# An antibody against a RapZ C-terminal domain-containing protein

A phenylalanine on a target helix, surrounded by light-chain side chains, is the landmark of this site. The target is a RapZ C-terminal domain-containing protein from Actinomycetes, and the binder is an antibody Fv.

Target sequence: MTTDTTTSYHLELPGELIRFRIESFGYLHTGGAAPEAADLVLDVRHALKDPHVAPELRQLTGRDAAVRANVLRQPGAGDLVAGVVATALALRPSADARSMLVHVAIGCQGGRHRSVVLATEVAARLFAAGFGVHVQHSHLDRPVVAR

Starting design: VH: EVQLQESGPSLVKPSQTLSLTCSVTGDSITRGDWSWIRKFPGNKLEYMGYIRNNGITYYHPSLKSRISITRDTSKNQYYLQLNSVTTEDTATYYCASLSKNVWGAGTTVTVSS VL: DIVLTQSPATLSVTPGDSVSLSCRASQSVTPFLHWYQQKSHESPRLLIKYAKVLQSGIPSRFSGSGSGTDFTLSINSVETEDFGMYFCQQDYDRAVTFGGGTKLEIK

Predicted structure:
Amino acid sequence: MTTDTTTSYHLELPGELIRFRIESFGYLHTGGAAPEAADLVLDVRHALKDPHVAPELRQLTGRDAAVRANVLRQPGAGDLVAGVVATALALRPSADARSMLVHVAIGCQGGRHRSVVLATEVAARLFAAGFGVHVQHSHLDRPVVAR
Amino acid sequence: EVQLQESGPSLVKPSQTLSLTCSVTGDSITRGDWSWIRKFPGNKLEYMGYIRNNGITYYHPSLKSRISITRDTSKNQYYLQLNSVTTEDTATYYCASLSKNVWGAGTTVTVSS
Amino acid sequence: DIVLTQSPATLSVTPGDSVSLSCRASQSVTPFLHWYQQKSHESPRLLIKYAKVLQSGIPSRFSGSGSGTDFTLSINSVETEDFGMYFCQQDYDRAVTFGGGTKLEIK
């Protein structure tokens, strides 16, 4: 297991394997494509308002409490988190299957705000449910891109 | 493994700039996040800020524009600069990586005339 | 800033007692709440990560619980080496904060 960083960390439980990889990404940085290996992709570019448009939030990220509050209070954000959690749980291999990670990818335009907040919340809920989770924020450190 | 060691003056006069060095061995400072944390007399801990991969910095708002955290990747060192110090800046200063769970031994800095 | 309020400020106990230390956050920080021990002249030592995950090398008499804004560090059967300061710390927000600490001391 590699050493944790701000953009890649593990919510581990003693004696438990990592069962989920929760990735946030930005479509601006992937040429409009989601990660090909993902078992589940959530695109929130249109469902959630972009905190980037607010000057006070533009240079912050989904690691800032103000951005988290902005995203999570939006209508539908809670339902999106709950739906992704439920779907991720349903995608787990059965007891008879080879052990496999469930890879969930959550994308927004820049990969710095909405997707980071949702990925963090989804990961926290899966961890609270008793599962080991790897969190990857693929574009958190990218510069703010003019839109 | 990963080790951090603070160095710098133990005494600084008010209004001067406090400068500390953290020397890192066992890992590259271009990977991860590298912080400064201080402990005041009375056992209060204050997070000061970090520098991480690609040079992105964060500074705690309470330190406003007095703080600067920089690095020299060729020396595998990162630095704290705290301007315009007062006696209230007297503390034990730690370099640390919280995500890697490593701390330096700390260096006590007294600000007095 | 997210304020972490620890109580009690001081807890006097006899070795063998079981104790609970409280940390209350000004807003939800789950699961990004961590517990440290700091003895005199030492650097802080991580005991519990993510509210409940006991760290390698930490005795099993330590445990963490809670979620949202209310978190507890428990020590089952305090030993003499356990006396010292205990801090909670959150990194839910980029502006990391620590609690004011609880001093665990011999009665």

All structures and binding effects here are computed, not measured, and may be mistaken. Numbering is sequential along each chain, and residues without a chain label belong to the target.

Initially, the light chain covers Phe127, Leu11 and Tyr9 and also meets Arg63, Asp64 and Arg68. Heavy-chain Arg52 forms a salt bridge with Asp141.

## Light-chain Y50V+K52R

Light-chain Tyr50 rests against Leu11 and Phe127, and light-chain Lys52 against Leu13 and Phe127. Y50V+K52R yields a candidate predicted to grip far less firmly than the starting design. No reliable binding orientation emerges. Valine may cover the hydrophobic patch poorly, though the changes are not separated.

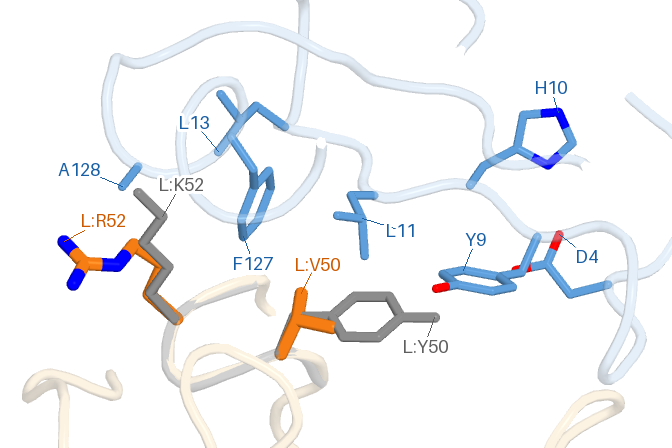
Light-chain Y50V+K52R overlaid on the earlier pose near Leu11 and Phe127, with old side chains gray, new ones orange and target residues blue. These views use one predicted model apiece and draw its polar contacts as dashes; the text goes by what most predictions agree on, which may be fewer bonds.

## Light-chain Y92R

Light-chain Tyr92 lies against Arg68 and hydrogen-bonds to it through its own backbone. What Y92R does to predicted binding is weaken it greatly. The binder cannot be placed with confidence, perhaps because the new positive charge repels Arg68.

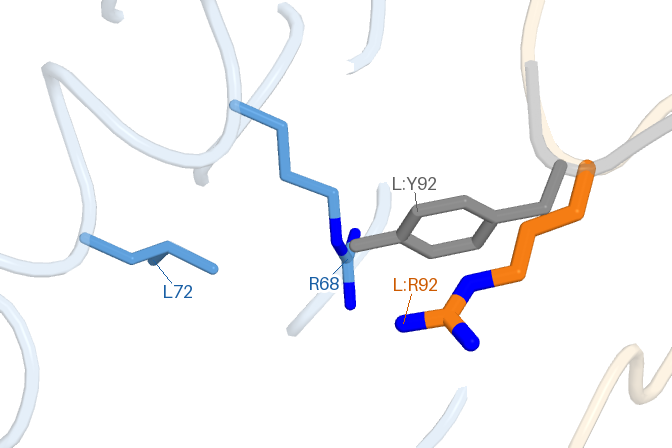
Light-chain Y92R beside Arg68 and Leu72.

## Light-chain K52L

Light-chain Lys52 contacts Leu13 and Phe127. Introducing K52L sharply lowers computed affinity. Leucine keeps no lasting contact, suggesting that this position needs reach or a polar tip despite its hydrophobic neighbours.

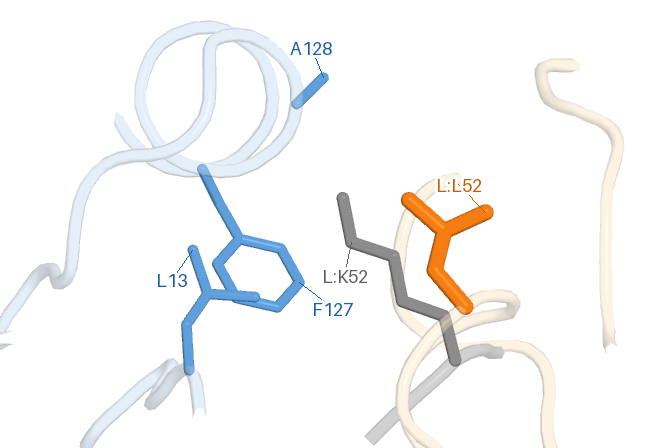
Light-chain K52L near Leu13, Phe127 and Ala128.

## Heavy-chain S99N + light-chain D93E

Heavy-chain Ser99 grazes Asp4 and Thr5. Light-chain Asp93, close to the similarly charged Asp64, touches Ala65 and hydrogen-bonds to its backbone. The pair yields a far looser modelled grip than the current lead's. The orientation is uncertain; glutamate may be too long for that bond, but either change could be responsible.

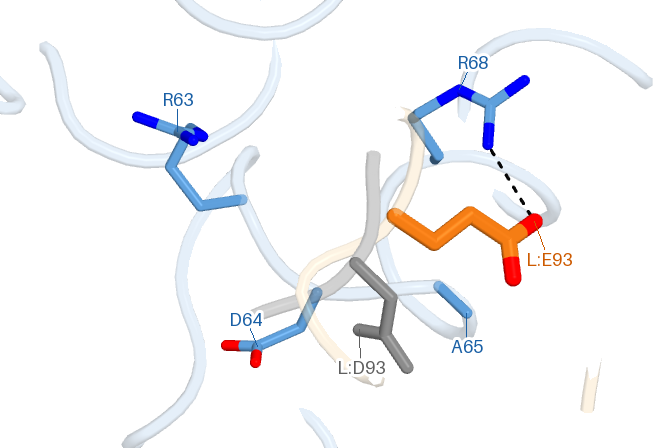
Light-chain D93E near Asp64 and Ala65.

## Heavy-chain I56N + light-chain L54R

Neither heavy-chain Ile56 nor light-chain Leu54 consistently touches the target. The predicted effect of I56N+L54R is much weaker binding. No dependable complex emerges, and the contacts do not explain why.

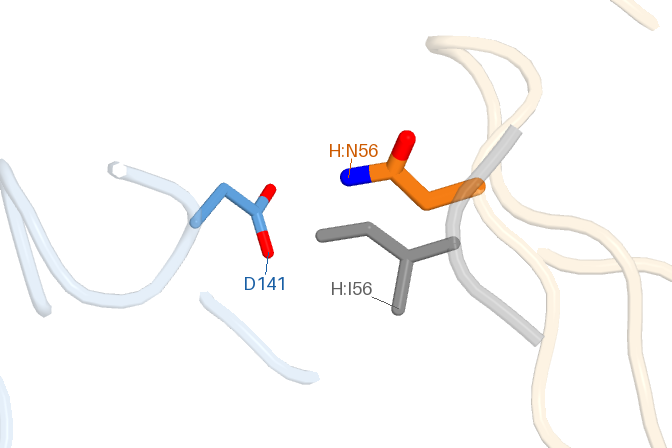
Heavy-chain I56N with Asp141.

## Heavy-chain G32R + light-chain P31V

Heavy-chain Gly32 has no regular partner, while light-chain Pro31 meets Leu11, Ala124 and Phe127. Introducing G32R+P31V raises predicted affinity, and this candidate becomes the current lead.

The arginine reaches Thr3, and the valine retains Ala124 and Phe127. Heavy-chain Asp33 gains a hydrogen bond to the Thr6 backbone, heavy-chain Asn54 gains one to Asp141, and heavy-chain Arg52 settles against Thr6. Broader heavy-chain engagement may explain the gain, though neither change can claim it alone.

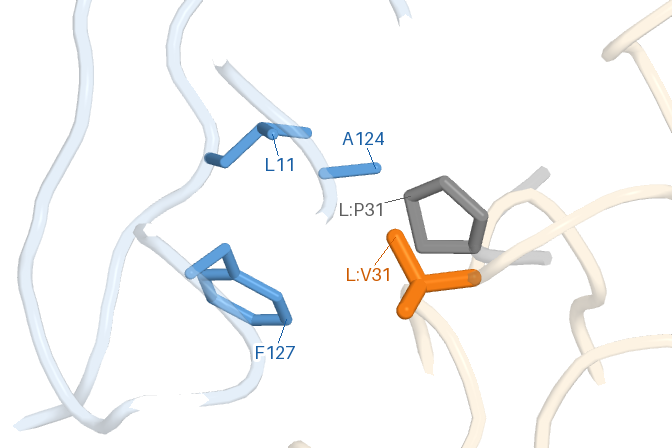
Light-chain P31V near Leu11, Ala124 and Phe127.

## Heavy-chain D33N

Heavy-chain Asp33 touches Thr5 and hydrogen-bonds to the backbone and side chain of Thr6. D33N yields a binder expected to hold less firmly than the current lead. Asparagine only brushes Asp4 and Thr6, and heavy-chain Asn54 loses its bond to Asp141. A carboxylate probably accepts the threonine's hydrogen bonds better than an amide does.

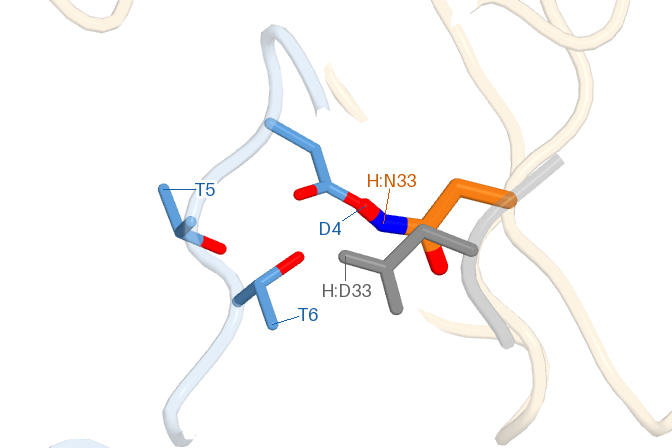
Heavy-chain D33N beside Asp4, Thr5 and Thr6.

## Heavy-chain D33Y + light-chain Y92E

Heavy-chain Asp33 holds Thr5 and Thr6, while light-chain Tyr92 contacts Arg68 and now hydrogen-bonds to Glu121. What D33Y+Y92E does to computed binding is weaken it severely. With no trustworthy orientation, the cause is speculative: tyrosine may crowd Thr6, or glutamate may repel Glu121.

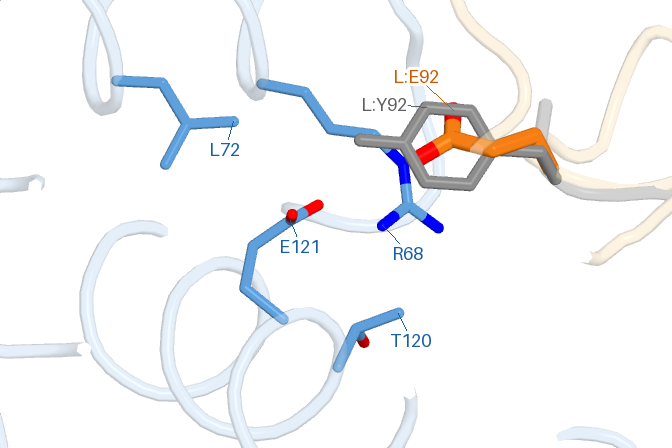
Light-chain Y92E overlaid on the earlier pose near Arg68 and Glu121.

## Heavy-chain I56Y + light-chain K52R

In the current lead, heavy-chain Ile56 touches Asp141 and light-chain Lys52 touches Phe127. Introducing I56Y+K52R increases modelled affinity, and both changes are carried forward.

The tyrosine lies against Asp141 and hydrogen-bonds to its backbone, while the arginine bonds to the Phe127 backbone. Either new bond could contribute. Arginine's acceptability here suggests that light-chain Y50V drove the earlier loss.

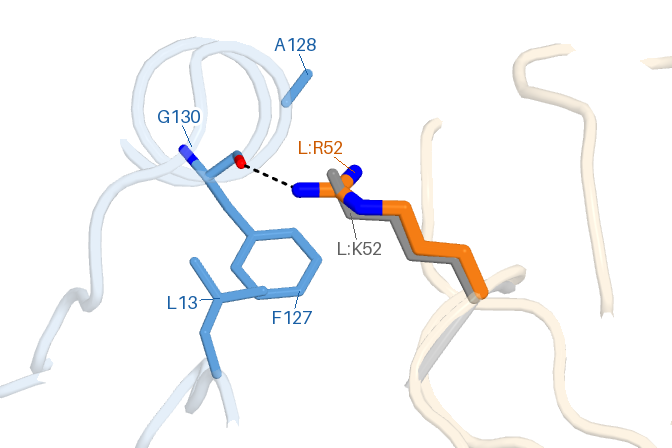
Light-chain K52R near Phe127, Ala128 and Gly130.

## Heavy-chain N54Q+Y56N

Heavy-chain Asn54 and heavy-chain Tyr56 both hydrogen-bond to Asp141. N54Q+Y56N yields a predicted grip less firm than the current lead's. Both replacements merely skim Asp141, probably because their lengths misplace the bonding groups.

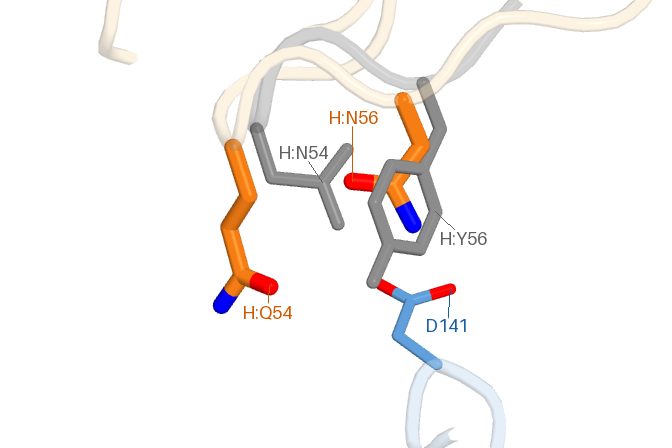
Heavy-chain N54Q+Y56N around Asp141.

## Light-chain R94H

Light-chain Arg94 lies against Arg63, shares a backbone hydrogen bond with it, and forms a salt bridge with Asp64. The expected effect of R94H is a large loss of binding.

Histidine keeps the Arg63 contacts but offers Asp64 only a hydrogen bond. Packing also disappears between heavy-chain Tyr56 and Asp141, and between light-chain Asp93 and Ala65. Lacking an ion pair with this target loop may loosen the wider interface.

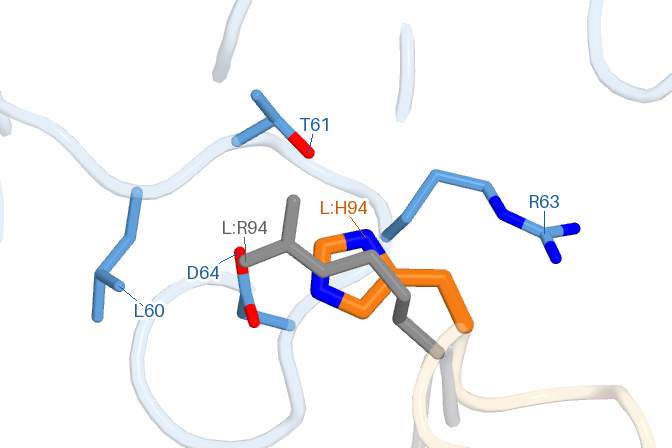
Light-chain R94H beside Arg63 and Asp64.

## Heavy-chain D33Y + light-chain F32L

Heavy-chain Asp33 bonds to Thr6, and light-chain Phe32 nestles among Tyr9, Leu11 and Thr120. Introducing D33Y+F32L greatly reduces predicted affinity. The binder's placement is unresolved; lost hydrogen bonds, lost aromatic packing or both could be responsible.

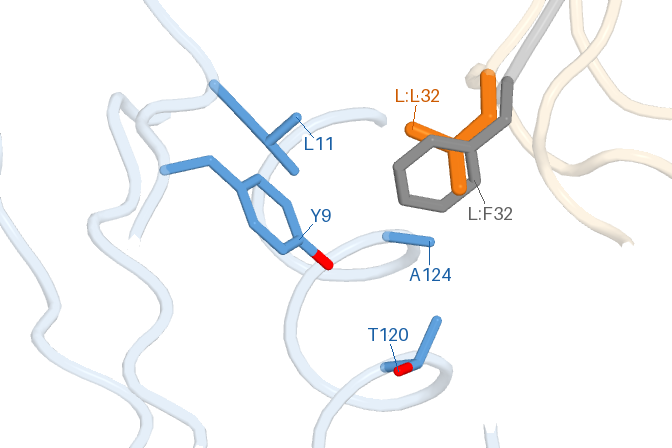
Light-chain F32L near Tyr9, Leu11 and Thr120.

## Light-chain D93L

Light-chain Asp93 bonds to the Ala65 backbone while sitting near the negative Asp64. D93L yields a candidate computed to grip far less firmly than the current lead. Leucine meets Arg68 instead, and light-chain Arg94 stops packing against Arg63. The hydrogen bond apparently matters more than relief from charge repulsion.

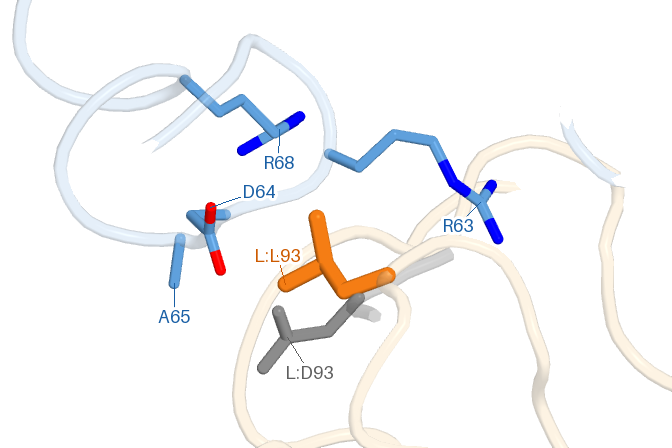
Light-chain D93L among Asp64, Ala65 and Arg68.

## Light-chain Y50Q+D93P

Light-chain Tyr50 covers Leu11 and Phe127 and bonds to the His10 backbone; light-chain Asp93 holds Ala65. What Y50Q+D93P does to modelled binding is weaken it drastically.

The binder docks differently: glutamine contacts Leu17 and Ile18, bonding to the latter's backbone, while proline grazes Arg21. Removing both anchors probably undermines the original arrangement.

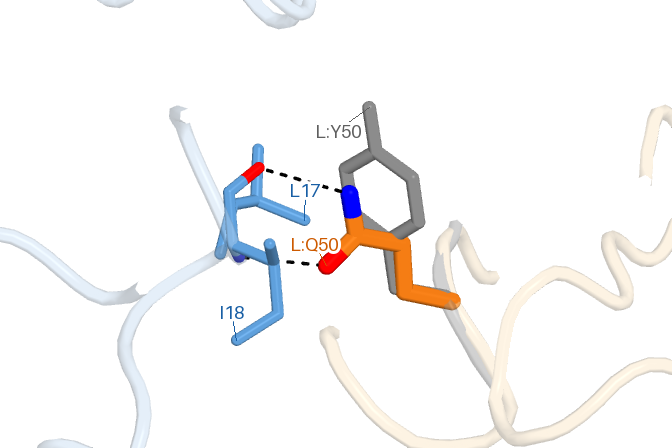
Light-chain Y50Q near Leu17 and Ile18, with the old binder overlaid on the new pose.

## Light-chain R52S+Y92F

Light-chain Arg52 bonds to the Phe127 backbone, and light-chain Tyr92 engages Arg68 and Glu121. Introducing R52S+Y92F steeply lowers expected affinity, leaving no convincing complex. Serine is probably too short for its bond, and phenylalanine lacks a hydroxyl for Glu121; their separate costs are unknown.

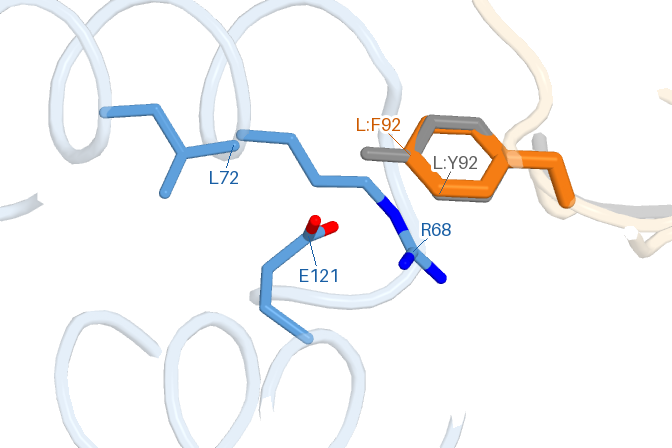
Light-chain Y92F overlaid on the earlier pose near Arg68, Leu72 and Glu121.

## Heavy-chain R32Y+D33N

Heavy-chain Arg32 now only brushes Thr3, Asp4 and Thr5, while heavy-chain Asp33 bonds to Thr6. R32Y+D33N yields a much weaker predicted hold than the current lead's. Tyrosine rests on Thr3, and asparagine bonds to the Thr6 side chain but not its backbone. Losing the carboxylate likely contributes, as with D33N alone.

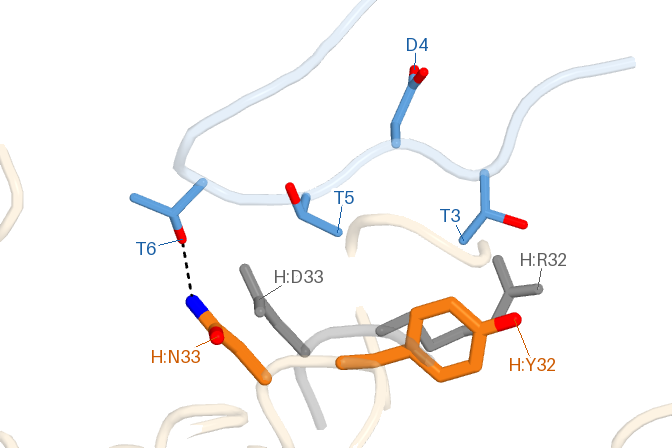
Heavy-chain R32Y+D33N along Thr3 to Thr6.

## Light-chain R94E

Light-chain Arg94 pairs its charge with Asp64 while lying against Arg63. What R94E does to predicted binding is strengthen it, and the change is kept.

Glutamate preserves the backbone bond and packing but makes its salt bridge with Arg63. Heavy-chain Asp33 regains Thr5, and heavy-chain Tyr50 bonds to Thr6, although heavy-chain Arg52 now sits near the positive Arg63. The loop apparently accepts either charge more readily than a largely neutral histidine, and glutamate may do best by complementing the residue it rests against.

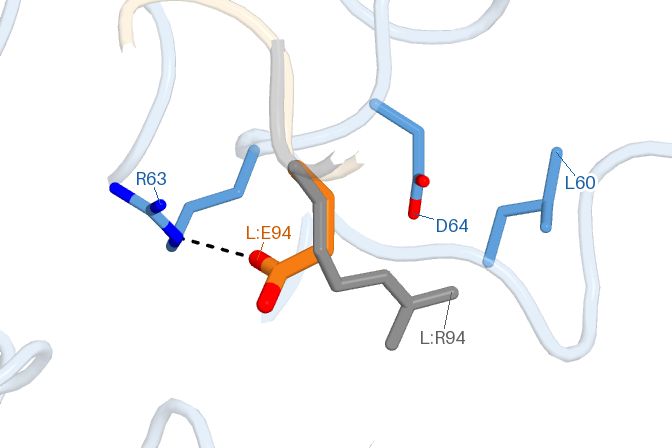
Light-chain R94E near Leu60, Arg63 and Asp64.

## The resulting design

The best design combines heavy-chain G32R+I56Y with light-chain P31V+K52R+R94E. It is predicted to bind far better than the start, with a confidently modelled interface.

Final sequence: VH: EVQLQESGPSLVKPSQTLSLTCSVTGDSITRRDWSWIRKFPGNKLEYMGYIRNNGYTYYHPSLKSRISITRDTSKNQYYLQLNSVTTEDTATYYCASLSKNVWGAGTTVTVSS VL: DIVLTQSPATLSVTPGDSVSLSCRASQSVTVFLHWYQQKSHESPRLLIKYARVLQSGIPSRFSGSGSGTDFTLSINSVETEDFGMYFCQQDYDEAVTFGGGTKLEIK

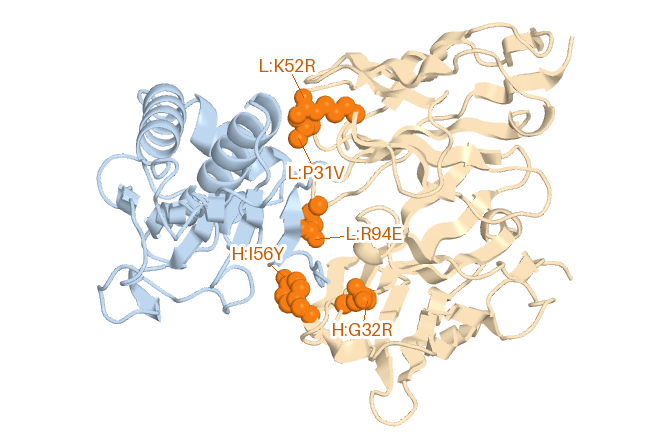
The final complex, with the target pale blue, the binder pale orange and side chains that differ from the start as orange spheres.

## What this target wants

Across the patch around Tyr9, Leu11 and Phe127, the predictions favor aromatic light-chain Phe32 and light-chain Tyr50, a compact hydrophobe at light-chain 31 and a long hydrogen-bond donor at light-chain 52. Much of this evidence comes from paired changes.

Single changes support light-chain Tyr92 against Arg68 and Glu121, light-chain Asp93 at the Ala65 backbone, light-chain Glu94 opposite Arg63, and heavy-chain Asp33 at Thr6. Around Asp141, the favored design keeps the heavy-chain Arg52 salt bridge, the heavy-chain Asn54 hydrogen bond and the heavy-chain Tyr56 ring.

The predictions disfavor shrinking the aromatic anchors, putting leucine at light-chain 52 or 93, placing a charge at light-chain 92, and removing the charge from heavy-chain 33 or light-chain 94.